Editing an antibody Fv against a HypC/HybG/HupF chaperone

The target was a HypC/HybG/HupF family hydrogenase formation chaperone from the TACK group.

Target sequence: MCLGIPARIVNVKGDRAVVDFGGVTREVDTSLIEVSPGDYVIVHAGIVISKVDREEAEETLKLLKEIVEAISGREGPDG

Starting Fv, with the heavy chain (HC) and light chain (LC) each numbered sequentially: VH: QVQLVQSGAEVKKPGASVKVSCKAFGYTFNKYYIHWVRQAPGQGLEWVGWINPDSGITNYAQKFQGRVTMTRDTSISTAYMELSRLRSDDTAVYYCARERFYFPALEIWGQGTMVTVSS VL: DIQMTQSPSSVSASVGDRVTIACRASESINNSLNWYQQRPGKAPQLLIYAASKLQSGVPSRFSGSGSGTDFTLTINSLQPEDFATYYCQQERNMVFTFGGGTKLEIK

The predicted pose of the binder on its target:
Amino acid sequence: MCLGIPARIVNVKGDRAVVDFGGVTREVDTSLIEVSPGDYVIVHAGIVISKVDREEAEETLKLLKEIVEAISGREGPDG
Amino acid sequence: QVQLVQSGAEVKKPGASVKVSCKAFGYTFNKYYIHWVRQAPGQGLEWVGWINPDSGITNYAQKFQGRVTMTRDTSISTAYMELSRLRSDDTAVYYCARERFYFPALEIWGQGTMVTVSS
Amino acid sequence: DIQMTQSPSSVSASVGDRVTIACRASESINNSLNWYQQRPGKAPQLLIYAASKLQSGVPSRFSGSGSGTDFTLTINSLQPEDFATYYCQQERNMVFTFGGGTKLEIK
């Protein structure tokens, strides 16, 4: 299993890109994989290591969000 | 509960600028992209652009490059769209909309702001 | 830019009918296609995302299909509240483009 985190490419500048980790943006290294805005990727240690299908990425992000909420003890999500 | 509330109608003269606000309620403002979409009377929907409220990064439709500026104030959970050098064909209802967290789509819409540009 | 062509521009149908609306992209957008309903005087509402996924709260009589360049929205058993204009919209590469809309008139 890859230990990277799914993200969406927001924009690309040279061999770096801004990615979106579900609302939080970070700059990452894209020198290994050619990417375009809107691509879904796996990021490990600040480096894009693969592209992924957006449905797979979205399921992974959804699961990670649920795990974080369960660990943090957040109140129920419904209003 | 989750809703977007926009500023009131505006009447402007050609050459002026307009700034429309969009205040978010019921969710974490900076986690979701805000888009702006306009609709001229009797016409279809036209995408203007988006802003990422966390970073402030924007992307505008090519038609609006150089005339539109999208900003936000995260302390009051509010997004803004400013359109400059107005002309009569900018008369439209301007909507803000929140992108889904997953699979980009506009799932929550503001009520719209009528902007009328007339001499 | 990716162009979106909707057809027909308008359609008249009766309550209970099955209505199909088409949307075509100028190049492949895989399944990056959304559908919206707009009732007169109201903001649009999301119906379908990712070509075929039903938005929460949308009646099951609405369905979307297609991939690549050709997409359809189907309303099975049309209801009076379905009188509205329908828009497709592509979201590839974080650039959005709407189709021209299809006005659905009941009766």

All structures and binding effects described here were computed predictions, not experimental findings.

The first mutant combined HC F101Y and LC N31F. HC F101 had rested against target G22, and LC N31 had hydrogen-bonded to target R54. Predicted recognition was far poorer than for the starting design, which remained the reference. No reliable pose emerged, but phenylalanine cannot supply asparagine's side-chain hydrogen bonds, which may have contributed.

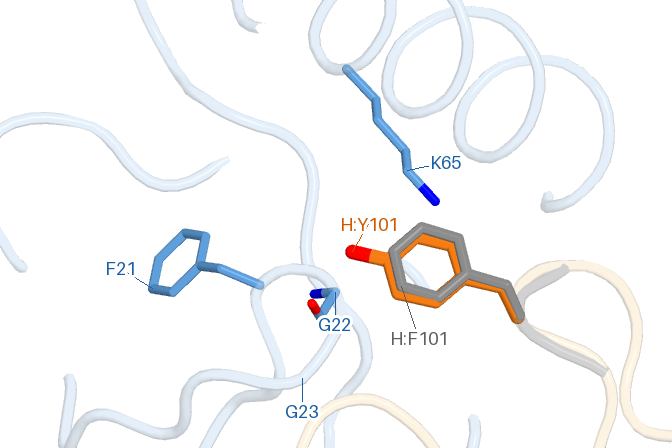
HC F101Y laid onto the reference pose near target F21, G22, G23 and K65, with the old side chain gray, the new one orange and target residues blue. These views use one predicted model apiece and draw its polar contacts as dashes; the discussion ignores those that don't recur across predictions.

Next came HC N30R and HC S55P. The asparagine had grazed target G23, and the serine had lain against target T25. Modelled engagement was impaired, and the pose was uncertain. Proline restricts the backbone and might have distorted CDR-H2.

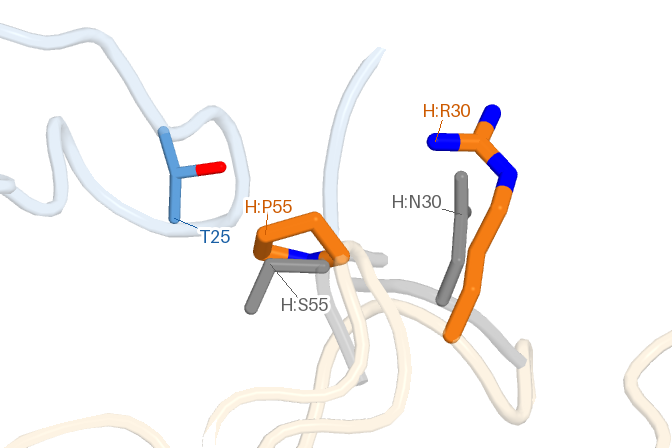
HC S55P and HC N30R, with target T25.

HC S55N changed the same serine, alongside HC P104L, where proline had lightly touched target R8, Y40 and R54. Once these were introduced, the computed interaction weakened sharply. Without a dependable structure, the cause stayed unclear.

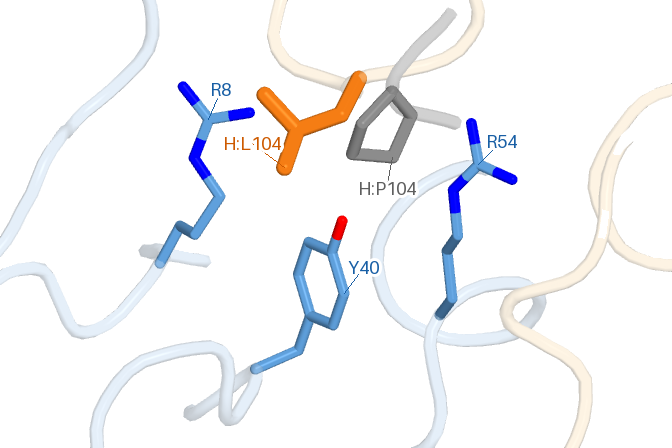
HC P104L near target R8, Y40 and R54.

HC Y102F and HC F103W altered the CDR-H3 rings facing the target's helix. The first had contacted target E58, L61 and K62, and the second target R54, E55 and E58. Predicted recognition was better, and this mutant became the reference. HC F102 retained target E58 and L61, HC W103 kept its predecessor's partners, and HC F101 now reached target K65. Shedding a hydroxyl near leucine or laying a broader ring on the helix could each have helped.

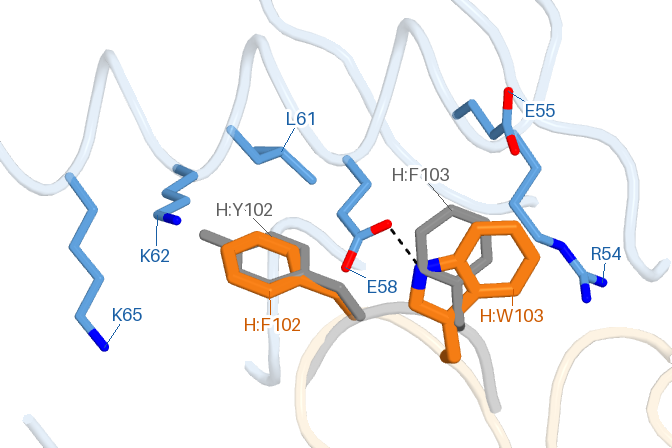
HC Y102F and HC F103W beside target R54, E55, E58, L61, K62 and K65.

LC E91R and LC R92N replaced residues that had formed salt bridges with target R54 and D39, respectively. Engagement was expected to be severely impaired. The Fv could not be placed reliably, plausibly because both charge pairs were removed and LC R91 would face another arginine.

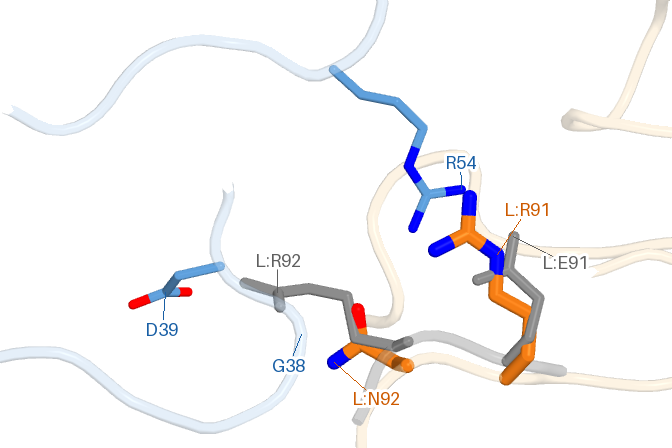
LC E91R and LC R92N laid onto the reference pose near target G38, D39 and R54.

HC Y32I was paired with HC S55R. The tyrosine had packed against and hydrogen-bonded to target D78, while the serine only brushed target T25. The predicted interaction weakened greatly, leaving no trustworthy pose. Arginine may have been too bulky for the serine's place.

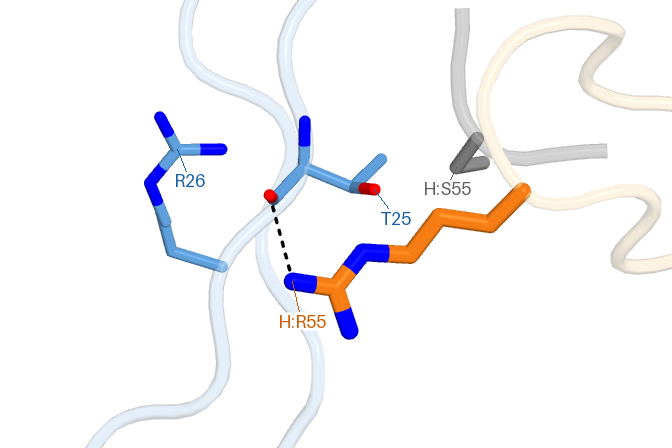
HC S55R near target T25 and R26.

Another mutant carried HC Y32H, HC R100K and LC N93Y. HC Y32 had held target D78, while HC R100 and LC N93 had skimmed target E58 and P37, respectively. Modelled recognition was far better, and all three edits entered the reference. Neither new HC residue made a steady contact, but LC Y93 settled against target S36. That added packing may have helped, though no edit was tested alone. The bond to target D78 appeared dispensable.

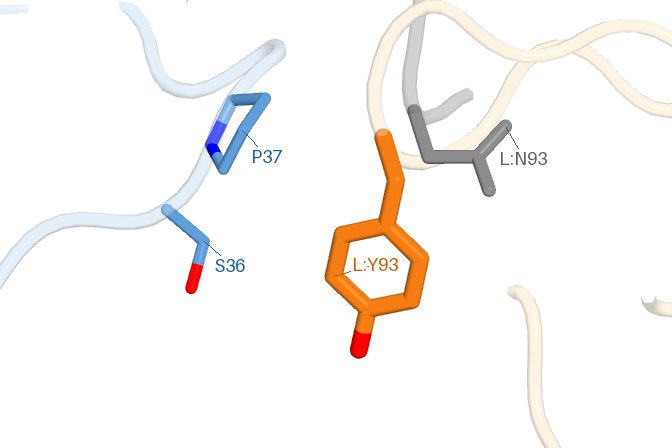
LC N93Y beside target S36 and P37.

HC W103Y came with HC P104L. The tryptophan had covered target R54, E55 and E58, and the proline had grazed target R8, Y40 and R54. Computed engagement was badly impaired. HC Y103 hydrogen-bonded to target E58 but left E55, HC L104 met target R8, and HC F101 and F102 lost target K62 and A7, respectively. Both mutants containing HC P104L fared poorly, suggesting that proline held the loop in shape.

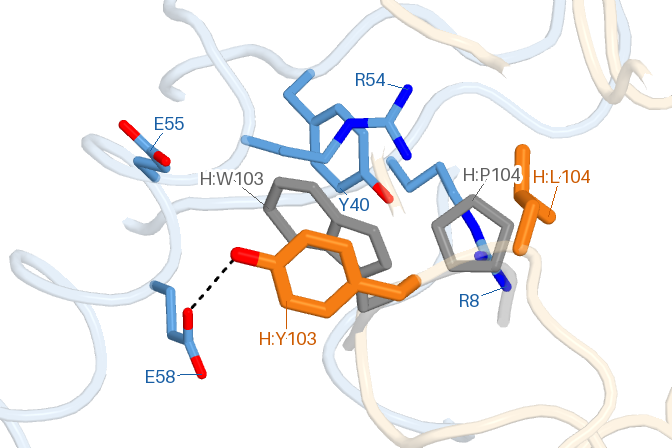
HC W103Y and HC P104L with target R8, Y40, R54, E55 and E58.

HC K31Y and HC I57R replaced a lysine near the like-charged target K65 and an isoleucine lightly touching target V10, V18 and T25. The predicted interaction became much weaker. HC Y31 met target P77, HC R57 target V18, and LC Y93 target P37, but HC Y33 lost its hydrogen bond to target D20. That loss, or a charge placed against valine, may have outweighed the new packing.

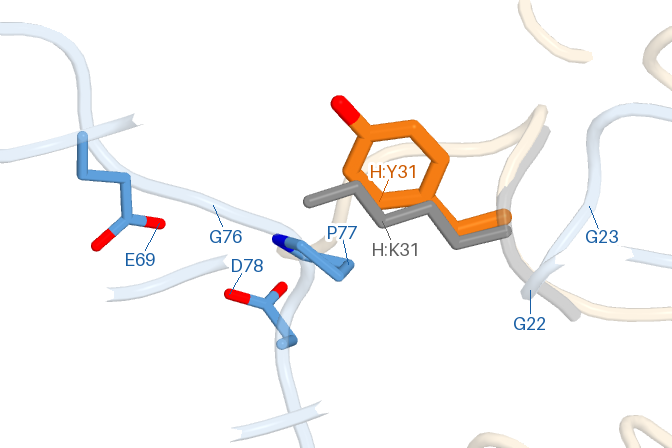
HC K31Y near target G22, G23, E69 and P77.

HC W50M and LC E91Y removed a ring lying on target V10 and the acid paired with target R54. Recognition was predicted to be far poorer. No convincing pose was found, but a flexible methionine and an uncharged tyrosine were probably poor stand-ins for those roles.

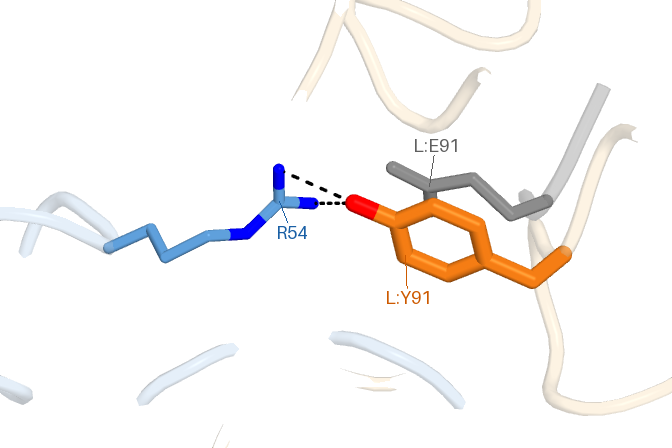
LC E91Y beside target R54.

HC N52L, HC S55A and HC F102Y were tried together. The asparagine had hydrogen-bonded to the backbone of target G23, and the serine had touched target T25. The phenylalanine by now sat among target P6, A7, G22, Y40, A57, E58 and L61. Modelled engagement suffered greatly. HC L52 lay against target D20 in place of the old bond, HC A55 kept target T25, and HC Y102 shifted to hydrogen-bond with target D20, F21 and G22. Those bonds may not have repaid the lost nonpolar packing, and leucine seemed ill suited beside an acid.

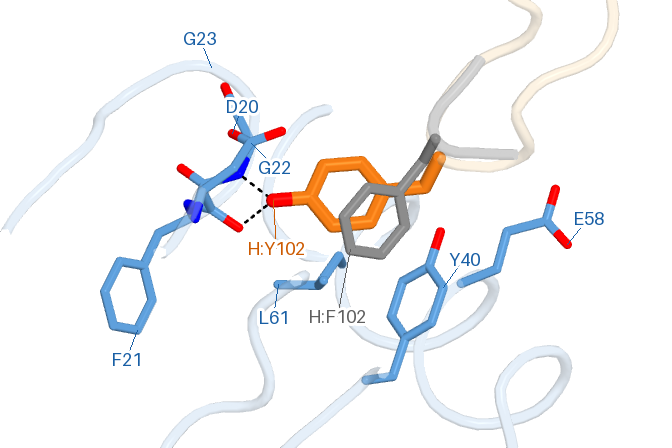
HC F102Y among target D20, F21, G22, Y40 and L61.

HC T28Y, where threonine had brushed target D78, was joined by HC F102T in that same pocket. The computed interaction weakened markedly. HC Y28 reached target G76 and P77, but HC T102 kept only target L61 and a backbone hydrogen bond to target Y40. LC K53 also lost its salt bridge to target E55. Threonine was probably too small to fill the pocket.

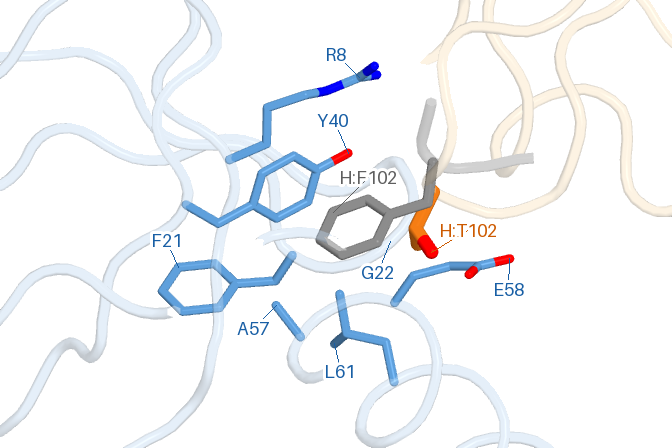
HC F102T among target F21, G22, Y40, A57, E58 and L61.

HC F101V and LC M94Y followed. The phenylalanine had spanned target G22, L61, K62 and K65, and the methionine had fitted against target R8, P37 and G38. Predicted recognition was much poorer, with no reliable pose. Valine may have lacked the reach, or a rigid ring may have fitted badly where methionine could bend.

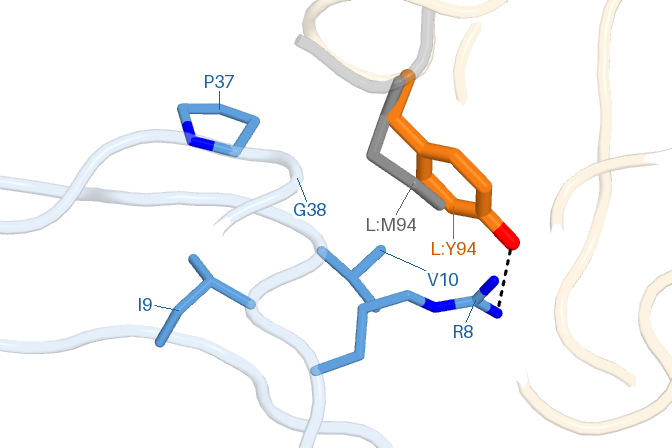
LC M94Y near target R8, V10, P37 and G38.

HC T28L and HC E99T changed the threonine near target D78 and a glutamate salt-bridged to target R8. Expected engagement fell steeply. Neither new residue held a steady contact, and HC N52 lost its bond to target G23. Gains elsewhere, including a hydrogen bond from HC W103 to target E58, did not compensate. The missing salt bridge seemed the likeliest cause.

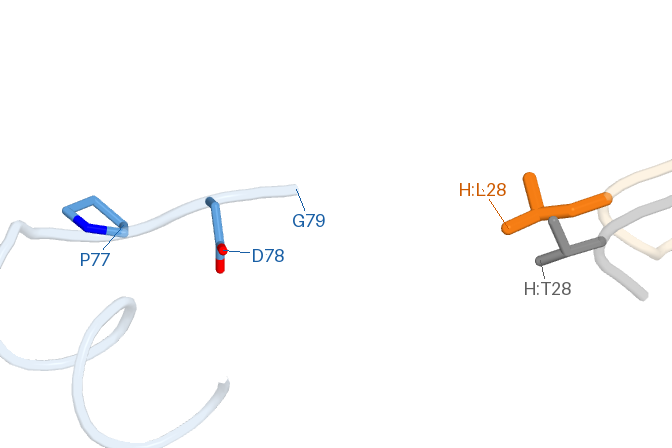
HC T28L near target P77, D78 and G79.

LC S32W, LC E91W and LC M94R enlarged the serine grazing target R54, the glutamate paired with it, and the methionine against target R8, P37 and G38. The modelled interaction weakened drastically, and the pose was unresolved. Crowding, or repulsion from target R8, was possible. As in the other LC E91 mutants, the charge that complemented target R54 was gone.

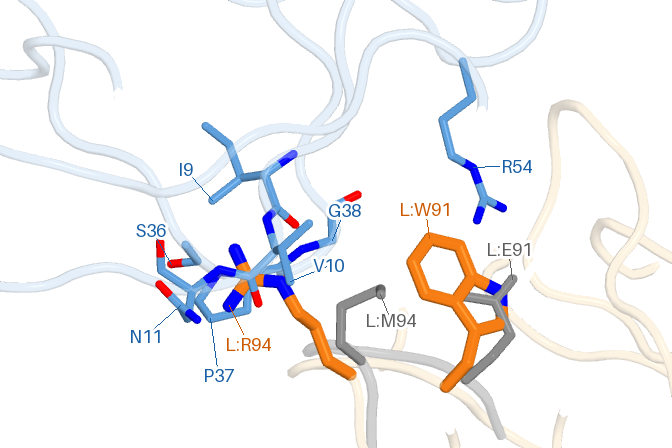
LC M94R and LC E91W laid onto the reference pose near target V10, P37, G38 and R54.

HC K31E and HC S55A reversed the charge near target K65 and trimmed the serine on target T25. Predicted recognition was better, making this mutant the reference. HC E31 formed a salt bridge with target K65, and HC A55 stayed on target T25. Neighbouring HC D54 gained packing against target V24 and hydrogen bonds to target T25. Turning repulsion into attraction was a plausible reason, though the closer fit of CDR-H2 could have shared the credit.

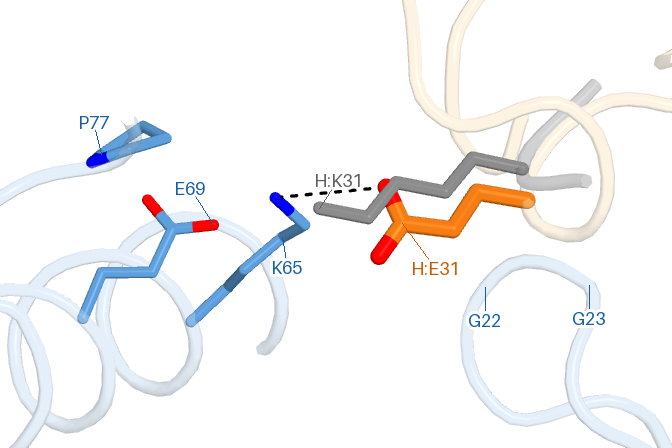
HC K31E near target G22, G23, K65 and E69.

HC F101D, LC S32D and LC K53N replaced the ring spanning target G22 and the helix, the serine near target R54, and the lysine paired with target E55. Computed engagement was heavily impaired. LC D32 gained a salt bridge to target R54, but the other new residues had no steady partners, and HC E31 lost target K65. The new charge pair apparently could not replace the lost packing and bridges.

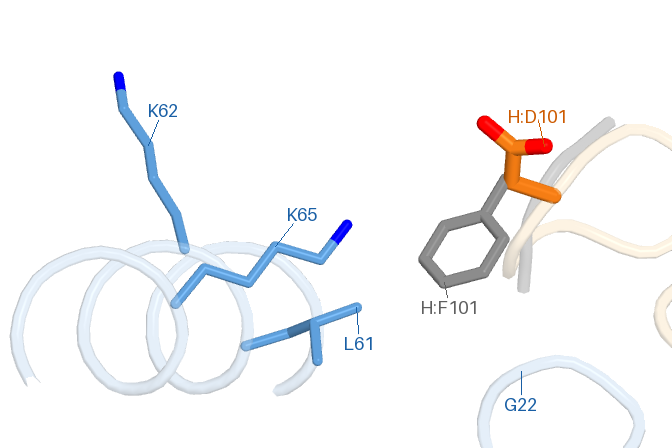
HC F101D near target G22, L61, K62 and K65.

The best design carried HC K31E, Y32H, S55A, R100K, Y102F and F103W, together with LC N93Y. It had a confidently modelled interface and was predicted to bind far better than the starting Fv.

Final sequence: VH: QVQLVQSGAEVKKPGASVKVSCKAFGYTFNEHYIHWVRQAPGQGLEWVGWINPDAGITNYAQKFQGRVTMTRDTSISTAYMELSRLRSDDTAVYYCAREKFFWPALEIWGQGTMVTVSS VL: DIQMTQSPSSVSASVGDRVTIACRASESINNSLNWYQQRPGKAPQLLIYAASKLQSGVPSRFSGSGSGTDFTLTINSLQPEDFATYYCQQERYMVFTFGGGTKLEIK

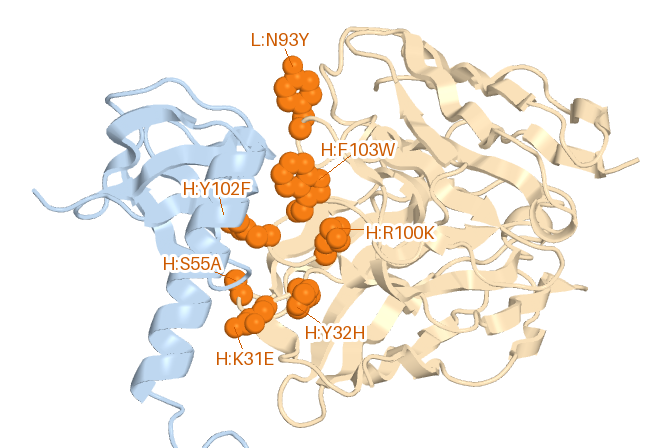
The whole final complex, with the target pale blue, the binder pale orange and side chains that differ from the start as orange spheres.

Against this target, the predictions favored an aromatic CDR-H3: HC F101 across target G22 and the helix, HC F102 in the pocket by target Y40 and L61, and HC W103 along target R54, E55 and E58, followed by HC P104. Around that core they favored opposite charges, pairing HC E99, HC E31, LC E91 and LC K53 with target R8, K65, R54 and E55, respectively. Hydrogen bonds from HC Y33, N52 and D54 and LC N31 added to the site, as did packing from HC W50 and I57, a small residue at HC 55, and LC Y93 and M94.

The predictions disfavored mutants that shrank the central rings, replaced HC P104, put larger side chains at HC 55 or removed the acids facing target R8 and R54, even when new contacts appeared elsewhere. Because edits always came in groups, these preferences remained inferences about individual positions.